The target is a carrier domain-containing protein, or possibly one domain of it, from an unclassified member of the Parcubacteria group. Its site spans short helices and adjoining loops, where acidic and hydrophobic side chains lie close together. The binder is an antibody Fv, numbered sequentially along each chain. All structures and binding outcomes here are computed predictions, not measurements.

Target sequence: MEIKNKIKEYLEKETQRKIESETENLIEAGVLDSFSMIKLIAYIESELKIPVKMEDLSPDNFNSIVSISKTIESHGKKR

Starting heavy and light chains: VH: QVQLVESGGGVVQPGRSLRLSCASSGFTFSDYAMHWVRQPPGKGLEWVAFISKDGSIKYYSDSVKGRFTISRDNSKNTVYLQMNSLRAEDTALYYCARISYGSSSSNDRDYWGQGTLVTVSS VL: EIVLTQSPSSLSASVQDRVTITCRASQVILLFLAWFQQKPGKAPKLLIYAASKLASGVPSRFRGSGSGTDFTLTISSLQPEDFATYYCQQDLSRRLTFGGGTKVDIK

Structure prediction before any mutation:
Amino acid sequence: MEIKNKIKEYLEKETQRKIESETENLIEAGVLDSFSMIKLIAYIESELKIPVKMEDLSPDNFNSIVSISKTIESHGKKR
Amino acid sequence: QVQLVESGGGVVQPGRSLRLSCASSGFTFSDYAMHWVRQPPGKGLEWVAFISKDGSIKYYSDSVKGRFTISRDNSKNTVYLQMNSLRAEDTALYYCARISYGSSSSNDRDYWGQGTLVTVSS
Amino acid sequence: EIVLTQSPSSLSASVQDRVTITCRASQVILLFLAWFQQKPGKAPKLLIYAASKLASGVPSRFRGSGSGTDFTLTISSLQPEDFATYYCQQDLSRRLTFGGGTKVDIK
């Protein structure tokens, strides 16, 4: 919930584009590319204080607000 | 089933133009970005161009920037490559390709056409 | 631009050999790496995506590994139908790039 909103606001500010759906594939839309992906990871680690594991950095896990949020929520809870 | 069919290739002289088309079927075309990739005879694969799903974002390889234009018509399920100022180095089999950045089902993975041959020679 | 350096450029191998092909990215590409097989006169066919995930219908003798910048495709027991050219490809950038290819020939 809160993480989804933070990711959405960050990406909209960074890319200057409205994201209308949390399930929209941001890579197909051209919102995410190599620069914005790297910046997003830095934002998650430095501002949200959530460690991101290299093994989770795949297209399936980082293609939408929903997939990004699910991926990092498991890390933030330290299961 | 997903199908991509390229057309518009042929033999042309240097400096001339060609327009390639790629007709698609079997998927919701407007949900996917599209690419053109070329392969010179006997050589490796070289990416040429990208177009986002709504057509608003386009990228080109440095070798074709300024000469080629990618476009799409989502109402016709078709992607295009306008190739101007053709050079001998542009001789290749041109593929259109769909790269999926989602689920790993057999219907949502990368798909390639069979290609259309462009030969640029005097 | 993200450059992929693939090695070797060619190799000769016998049926049932273990074959290893490497791909090195000029910058970190996370797990955004795919492997393709191409036979003469055919379009490339996806083998591996997300560095290590096997595409549907691809035999389990194919294995992808690695992350970040260093990636490997392994064929554990080469079969006659595996003689082809193999390409790595990054899809982190909308500017896709491919390795130079590895031609696997019968010895």

Each trial mutates the parent sequence, meaning the best design so far.

Problem. Characterise the predicted effect of light L30F on binding to the target.

Solution. Strongly favourable: predicted binding improves greatly. Light Leu30, in CDR-L1, rests against target Leu57 alone, whereas phenylalanine also reaches Ile41 and Met54. The larger ring probably covers more of this hydrophobic patch, outweighing a lost salt bridge between light Lys53 and target Asp60. L30F enters the parent sequence.

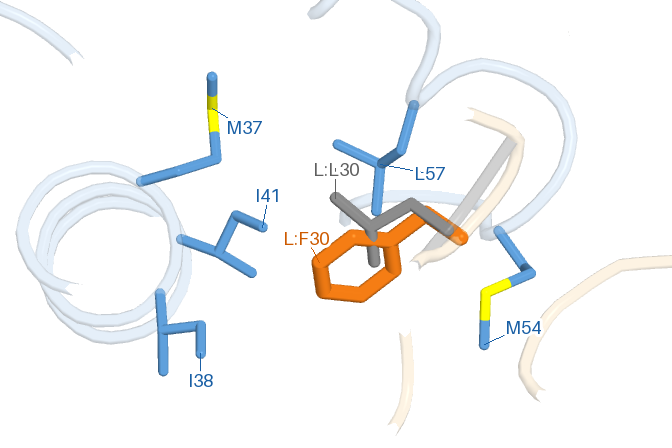
Light L30F, with the old side chain in gray, the new one in orange, and target Met37, Ile38, Ile41, Met54 and Leu57 in blue. Here and below, any dashes link polar atoms that lie close in one sampled model; the text follows the consensus of the predictions, so the two can differ.

Problem. Summarise the expected binding consequence of light F32L/S93K.

Solution. Predicted binding is greatly reduced, and the parent sequence stands. Light Phe32 lies among target Met37, Leu57, Ser58 and Pro59, while light Ser93, in CDR-L3, only grazes target Ser34. The variant cannot be placed reliably. Leucine may underfill the ring's space, or lysine may bring an unwelcome charge, but the trial cannot separate them.

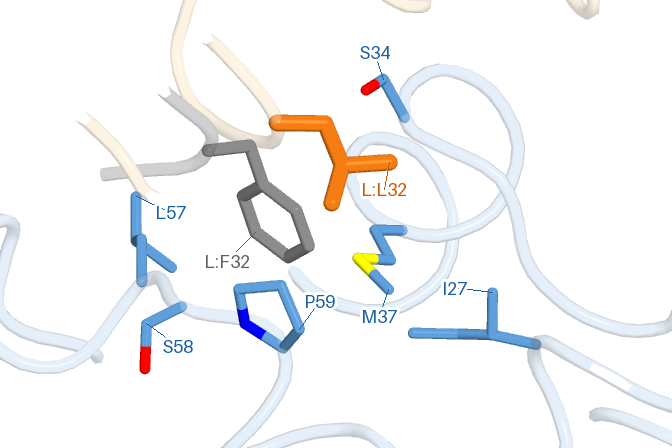
Light F32L beside target Ile27, Met37, Leu57, Ser58 and Pro59.

Problem. Is modelled binding preserved, improved or reduced following heavy S52I?

Solution. Reduced in the model, so serine stays. Both side chains at this CDR-H2 position touch target Ala29. With isoleucine, however, neighbouring heavy Lys53 loses its salt bridge to target Glu24 and its backbone hydrogen bond and packing with Glu28. The branched side chain may disturb the loop while offering no polar replacement, and new light-chain contacts do not compensate.

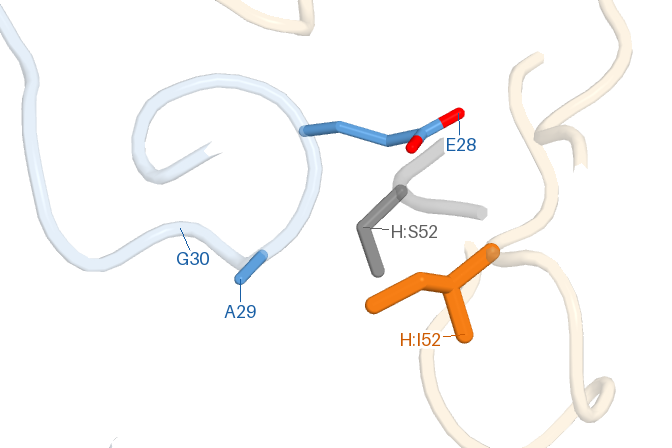
Heavy S52I near target Glu28, Ala29 and Gly30.

Problem. Is heavy I57E with light S93K worth synthesizing if the goal is tighter binding?

Solution. No, it is predicted to bind far worse and is dropped. Heavy Ile57, in CDR-H2, leans on target Arg17 and Gly30. Glutamate could in principle pair with that arginine, but it sacrifices hydrophobic surface, and no dependable complex emerges. S93K, at the edge of target Ser34, also features in the previous double mutant, so it could account for both losses.

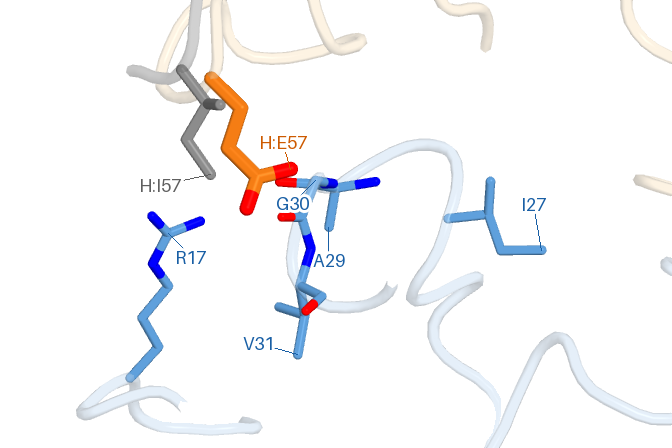
Heavy I57E, laid onto the parent's pose, near target Arg17, Ala29 and Gly30.

Problem. Label heavy A33F/K53T as a predicted gain, loss or neutral change in binding.

Solution. A large predicted loss, so neither mutation is kept. Heavy Ala33, in CDR-H1, sits against target Glu28 and hydrogen-bonds to it through the backbone. Heavy Lys53 also holds Glu28 and pairs with target Glu24. Phenylalanine could crowd this spot and threonine removes the charge, but the variant's position is too uncertain to say which matters.

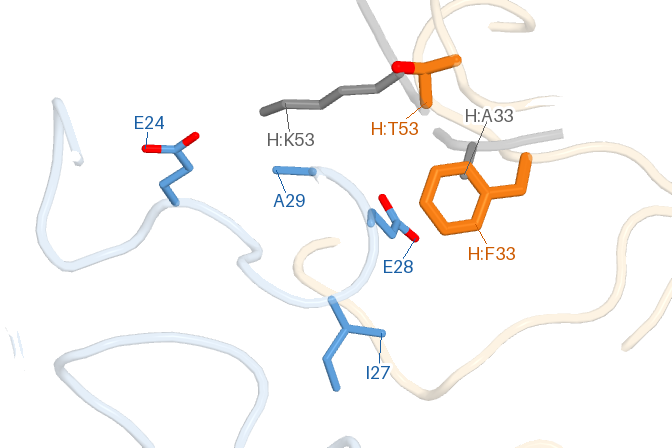
Heavy A33F/K53T with target Glu24, Ile27, Glu28 and Ala29.

Problem. Would you expect light R94K to destabilise the complex?

Solution. Yes, the complex is predicted to be less stable, and arginine stays. Either residue at this CDR-L3 position lies against target Asp33. Elsewhere, heavy Tyr101 leaves target Glu28, while light Lys53 regains its salt bridge with Asp60. Arginine's broad, flat tip may fit better than lysine's amine, though these contacts give no clear explanation.

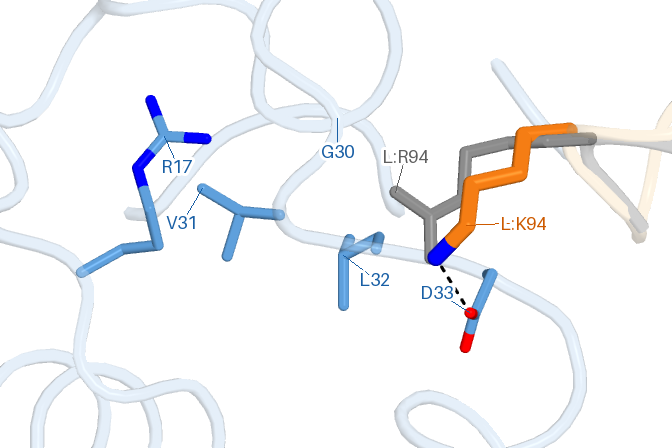
Light R94K near target Arg17, Gly30, Leu32 and Asp33.

Problem. Characterise the predicted effect of heavy Y32R with light F32R.

Solution. Strongly unfavourable: predicted binding suffers badly, and the parent sequence is unchanged. Heavy Tyr32 contacts target Glu28, and light Phe32 covers the surface around target Met37 and Pro59. With both rings gone, the model finds no convincing arrangement. Arginine might suit the glutamate but seems costly against methionine and proline, although neither mutation is tested alone.

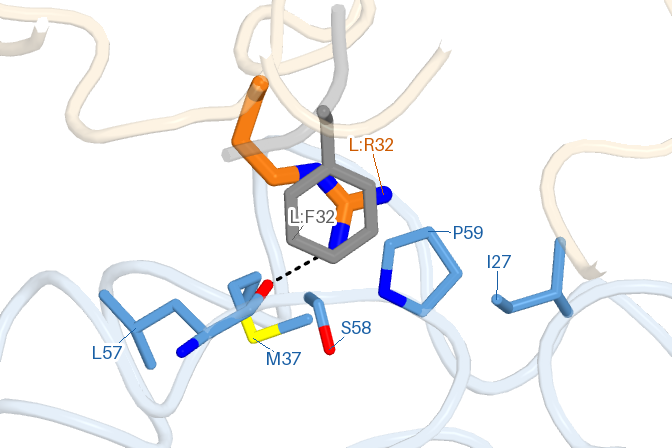
Light F32R among target Ile27, Met37, Leu57, Ser58 and Pro59.

Problem. Summarise the expected binding consequence of heavy K53I.

Solution. Predicted binding falls sharply, so lysine is retained. It bridges to target Glu24, rests along Glu28 and Ala29, and shares a backbone hydrogen bond with Glu28. The isoleucine variant has no trustworthy binding geometry. Like threonine, isoleucine is short, branched and uncharged, suggesting that this parent depends on a long, positive side chain reaching Glu24.

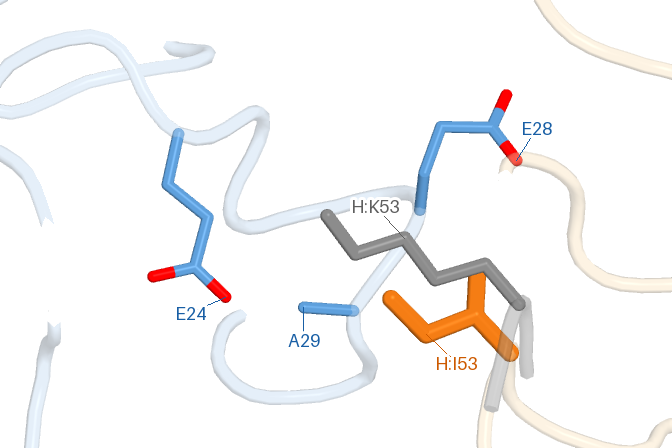
Heavy K53I facing target Glu24, Glu28 and Ala29.

Problem. Is modelled binding preserved, improved or reduced following heavy S52R/G102D?

Solution. Improved in the model, and both mutations join the parent sequence. Heavy Ser52 touches target Ala29, whereas arginine takes over the Glu24 salt bridge from heavy Lys53. In CDR-H3, heavy Gly102 has a backbone hydrogen bond to target Asn63, but aspartate finds no lasting partner.

The antibody also shifts. Heavy Ala33 and Lys53 lose their hydrogen bonds to target Glu28, heavy Phe50 meets Glu28, heavy Ile57 meets Ala29, and the light Val28 backbone bonds to target Ser34. Arginine's charge pairing is a plausible contributor, but the credit belongs to the two mutations together.

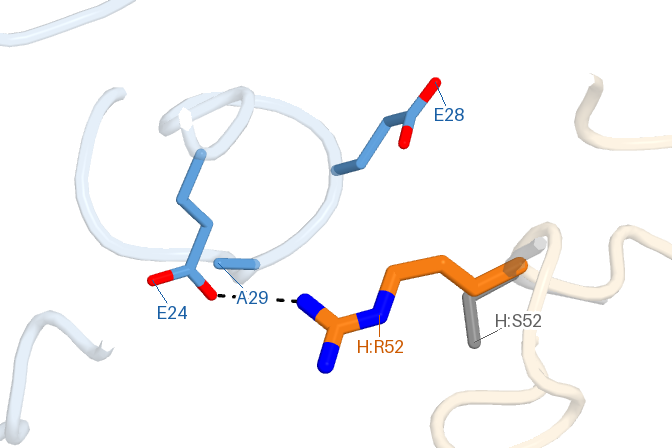
Heavy S52R, with the old binder laid onto the new pose, beside target Glu24, Glu28 and Ala29.

Problem. Is light F30L/L31Y worth synthesizing for tighter binding?

Solution. No, predicted binding is much weaker, and the pair is discarded. Light Phe30 now covers target Met37, Ile41 and Leu57, while leucine merely brushes Met37 and Leu57. Light Leu31 lies along target Glu55, Leu57 and Ser58, with a backbone hydrogen bond to Leu57. Tyrosine, in a shifted complex, touches Met54 instead. Moving the ring one position along apparently loosens the hold of CDR-L1.

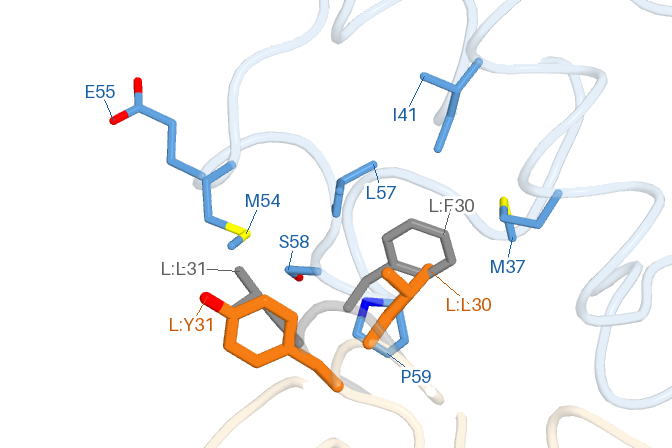
Light F30L/L31Y with target Met37, Ile41, Met54, Glu55, Leu57 and Ser58.

Problem. Label light L92W as a predicted gain, loss or neutral change.

Solution. A large predicted loss, so leucine stays. Light Leu92, in CDR-L3, sits against target Asp33 and Ser34. Tryptophan reaches Met37 and Ile38 and adds a backbone hydrogen bond to Ser34. Yet the antibody moves: light Phe30 leaves Met37, light Val28 loses its bond to Ser34, and heavy Asp54 approaches the similarly charged target Glu20. The bulky ring seems to win local contacts at the expense of the overall fit.

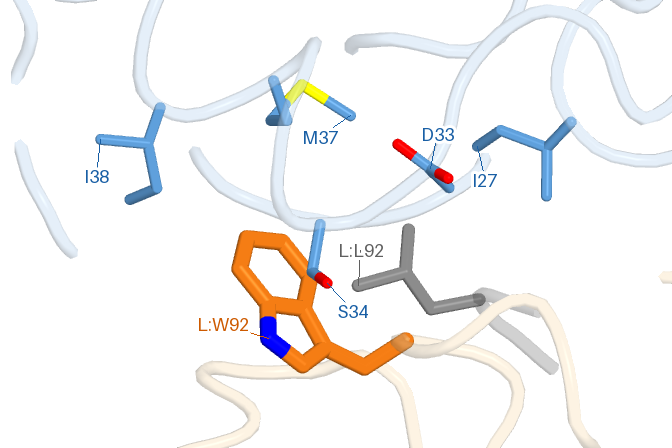
Light L92W beside target Asp33, Ser34, Met37 and Ile38.

Problem. Would you expect light D91Q to destabilise the complex?

Solution. Yes, predicted stability drops steeply, and aspartate is kept. Light Asp91 only skims target Ile27 and Pro59, and glutamine skims Ile27 alone. Light Val28 loses its bond to target Ser34, and several heavy-chain contacts rearrange. The direct contacts hardly explain so large an effect; aspartate may instead help shape CDR-L3.

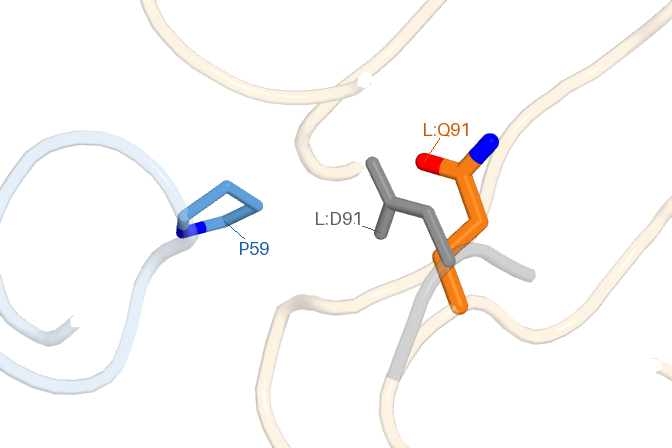
Light D91Q near target Pro59.

Problem. Characterise the predicted effect of light L31Y alone.

Solution. Strongly unfavourable: predicted binding is far poorer, and leucine remains. Tyrosine keeps leucine's contacts with target Glu55, Leu57 and Ser58, including the backbone hydrogen bond, so the cause is not obvious locally. Light Arg94 gains a salt bridge with target Asp33, but the bond from light Val28 to Ser34 disappears and heavy Asp54 nears target Glu20. The ring may subtly misalign the antibody. This mutation could by itself account for the decline with F30L/L31Y.

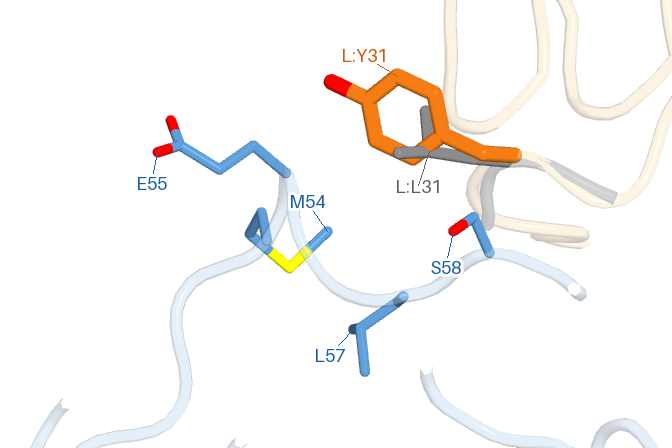
Light L31Y along target Met54, Glu55, Leu57 and Ser58.

Problem. Summarise the expected binding consequence of heavy R52K with light Q27W.

Solution. Predicted binding is reduced, and neither mutation is adopted. Lysine preserves arginine's salt bridge with target Glu24. In CDR-L1, light Gln27 is just within reach of target Ser34, whereas tryptophan lies against Phe35. Light Val28 gains contact with target Ile38 but loses its bond to Ser34. Either a poorer charge pairing or a displaced light-chain loop could be responsible.

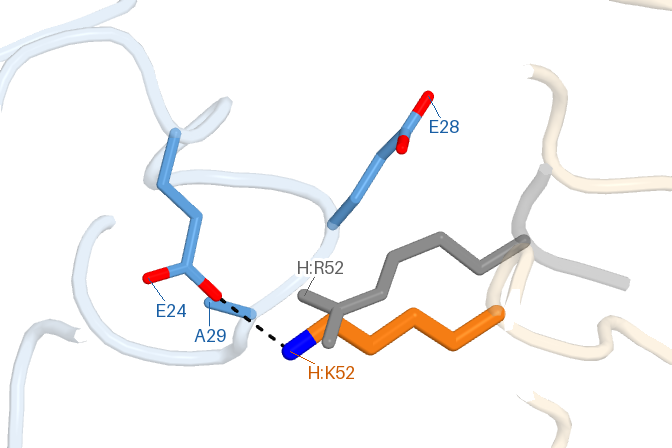
Heavy R52K facing target Glu24, Glu28 and Ala29.

Problem. Is modelled binding preserved, improved or reduced following heavy A33I?

Solution. Reduced in the model, so alanine stays. In this parent, heavy Ala33 makes only faint contact with target Glu28. Isoleucine presses against it, with no other contacts changing. A larger hydrophobic group may keep water from the glutamate without balancing its charge, which would also fit the earlier variant containing A33F.

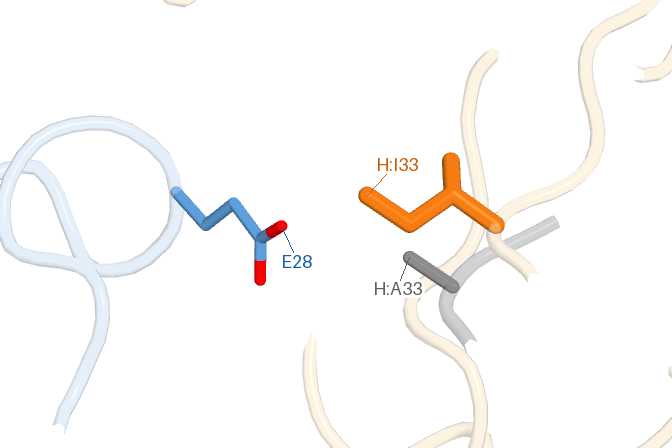
Heavy A33I next to target Glu28.

Problem. Is light D91G/L92R worth synthesizing for tighter binding?

Solution. No, it is predicted to bind far worse and is set aside. The mutations remove light Asp91, near target Ile27 and Pro59, and light Leu92, against target Asp33 and Ser34. Although arginine might pair with Asp33, the variant has no credible placement. Glycine could loosen the loop and arginine could crowd it, consistent with D91Q and L92W, but their shares are unknown.

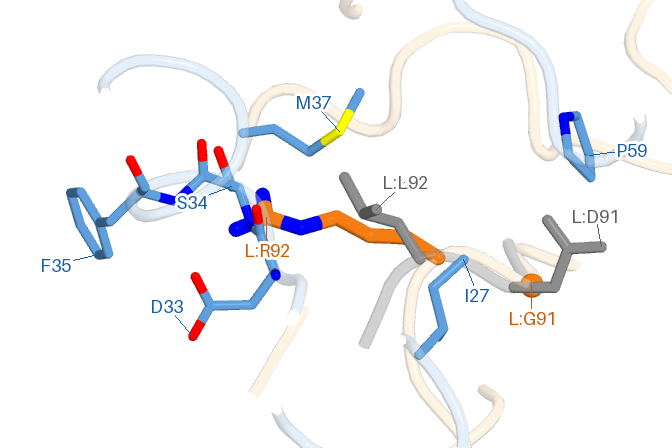
Light D91G/L92R, laid onto the parent's pose, near target Ile27, Asp33, Ser34, Met37 and Pro59.

The best design carries light L30F and heavy S52R/G102D. It is predicted to bind far better than the starting antibody, with a confidently modelled interface.

Final heavy and light chains: VH: QVQLVESGGGVVQPGRSLRLSCASSGFTFSDYAMHWVRQPPGKGLEWVAFIRKDGSIKYYSDSVKGRFTISRDNSKNTVYLQMNSLRAEDTALYYCARISYDSSSSNDRDYWGQGTLVTVSS VL: EIVLTQSPSSLSASVQDRVTITCRASQVIFLFLAWFQQKPGKAPKLLIYAASKLASGVPSRFRGSGSGTDFTLTISSLQPEDFATYYCQQDLSRRLTFGGGTKVDIK

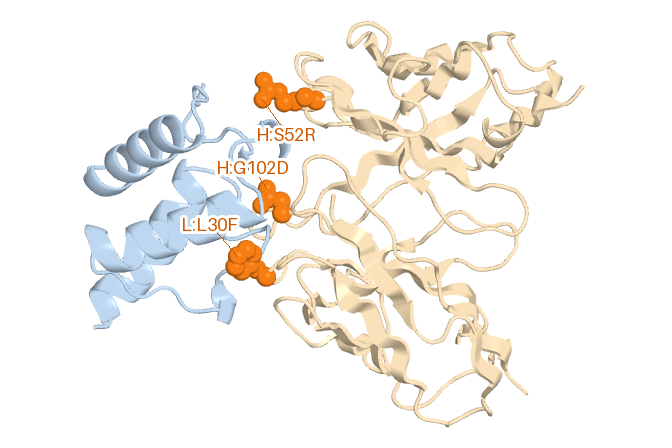
The whole final complex, with the target in pale blue, the binder in pale orange and the mutated side chains as orange spheres.

The predictions favour a close hydrophobic fit over target Met37, Ile41, Leu57 and Pro59. Phenylalanine at light position 30 gives the clearest benefit. Beside it, leucine is preferred to tyrosine at light 31, whose backbone bonds to target Leu57. Light Phe32 appears worth keeping, though it is only ever replaced alongside another residue.

On the acidic side, the predictions favour a long, positive side chain reaching target Glu24, finally heavy Arg52, accompanied by Asp102. Target Glu28 is met by the rings of heavy Phe50 and Tyr59, with a small residue preferred at heavy 33. Target Asp60 pairs with light Lys53 and hydrogen-bonds to heavy Ser103. In CDR-L3, the model prefers light Asp91, Leu92 and Arg94, even though the last ends up near the like charge of target Arg17.

The predictions disfavour extra bulk at light 31, light 92 and heavy 33, and isoleucine at heavy 52 or 53, at least in the parent sequences tested. Loss of the backbone bond between light Val28 and target Ser34 repeatedly accompanies weaker predicted binding, so a new contact deserves caution whenever it unsettles the existing fit.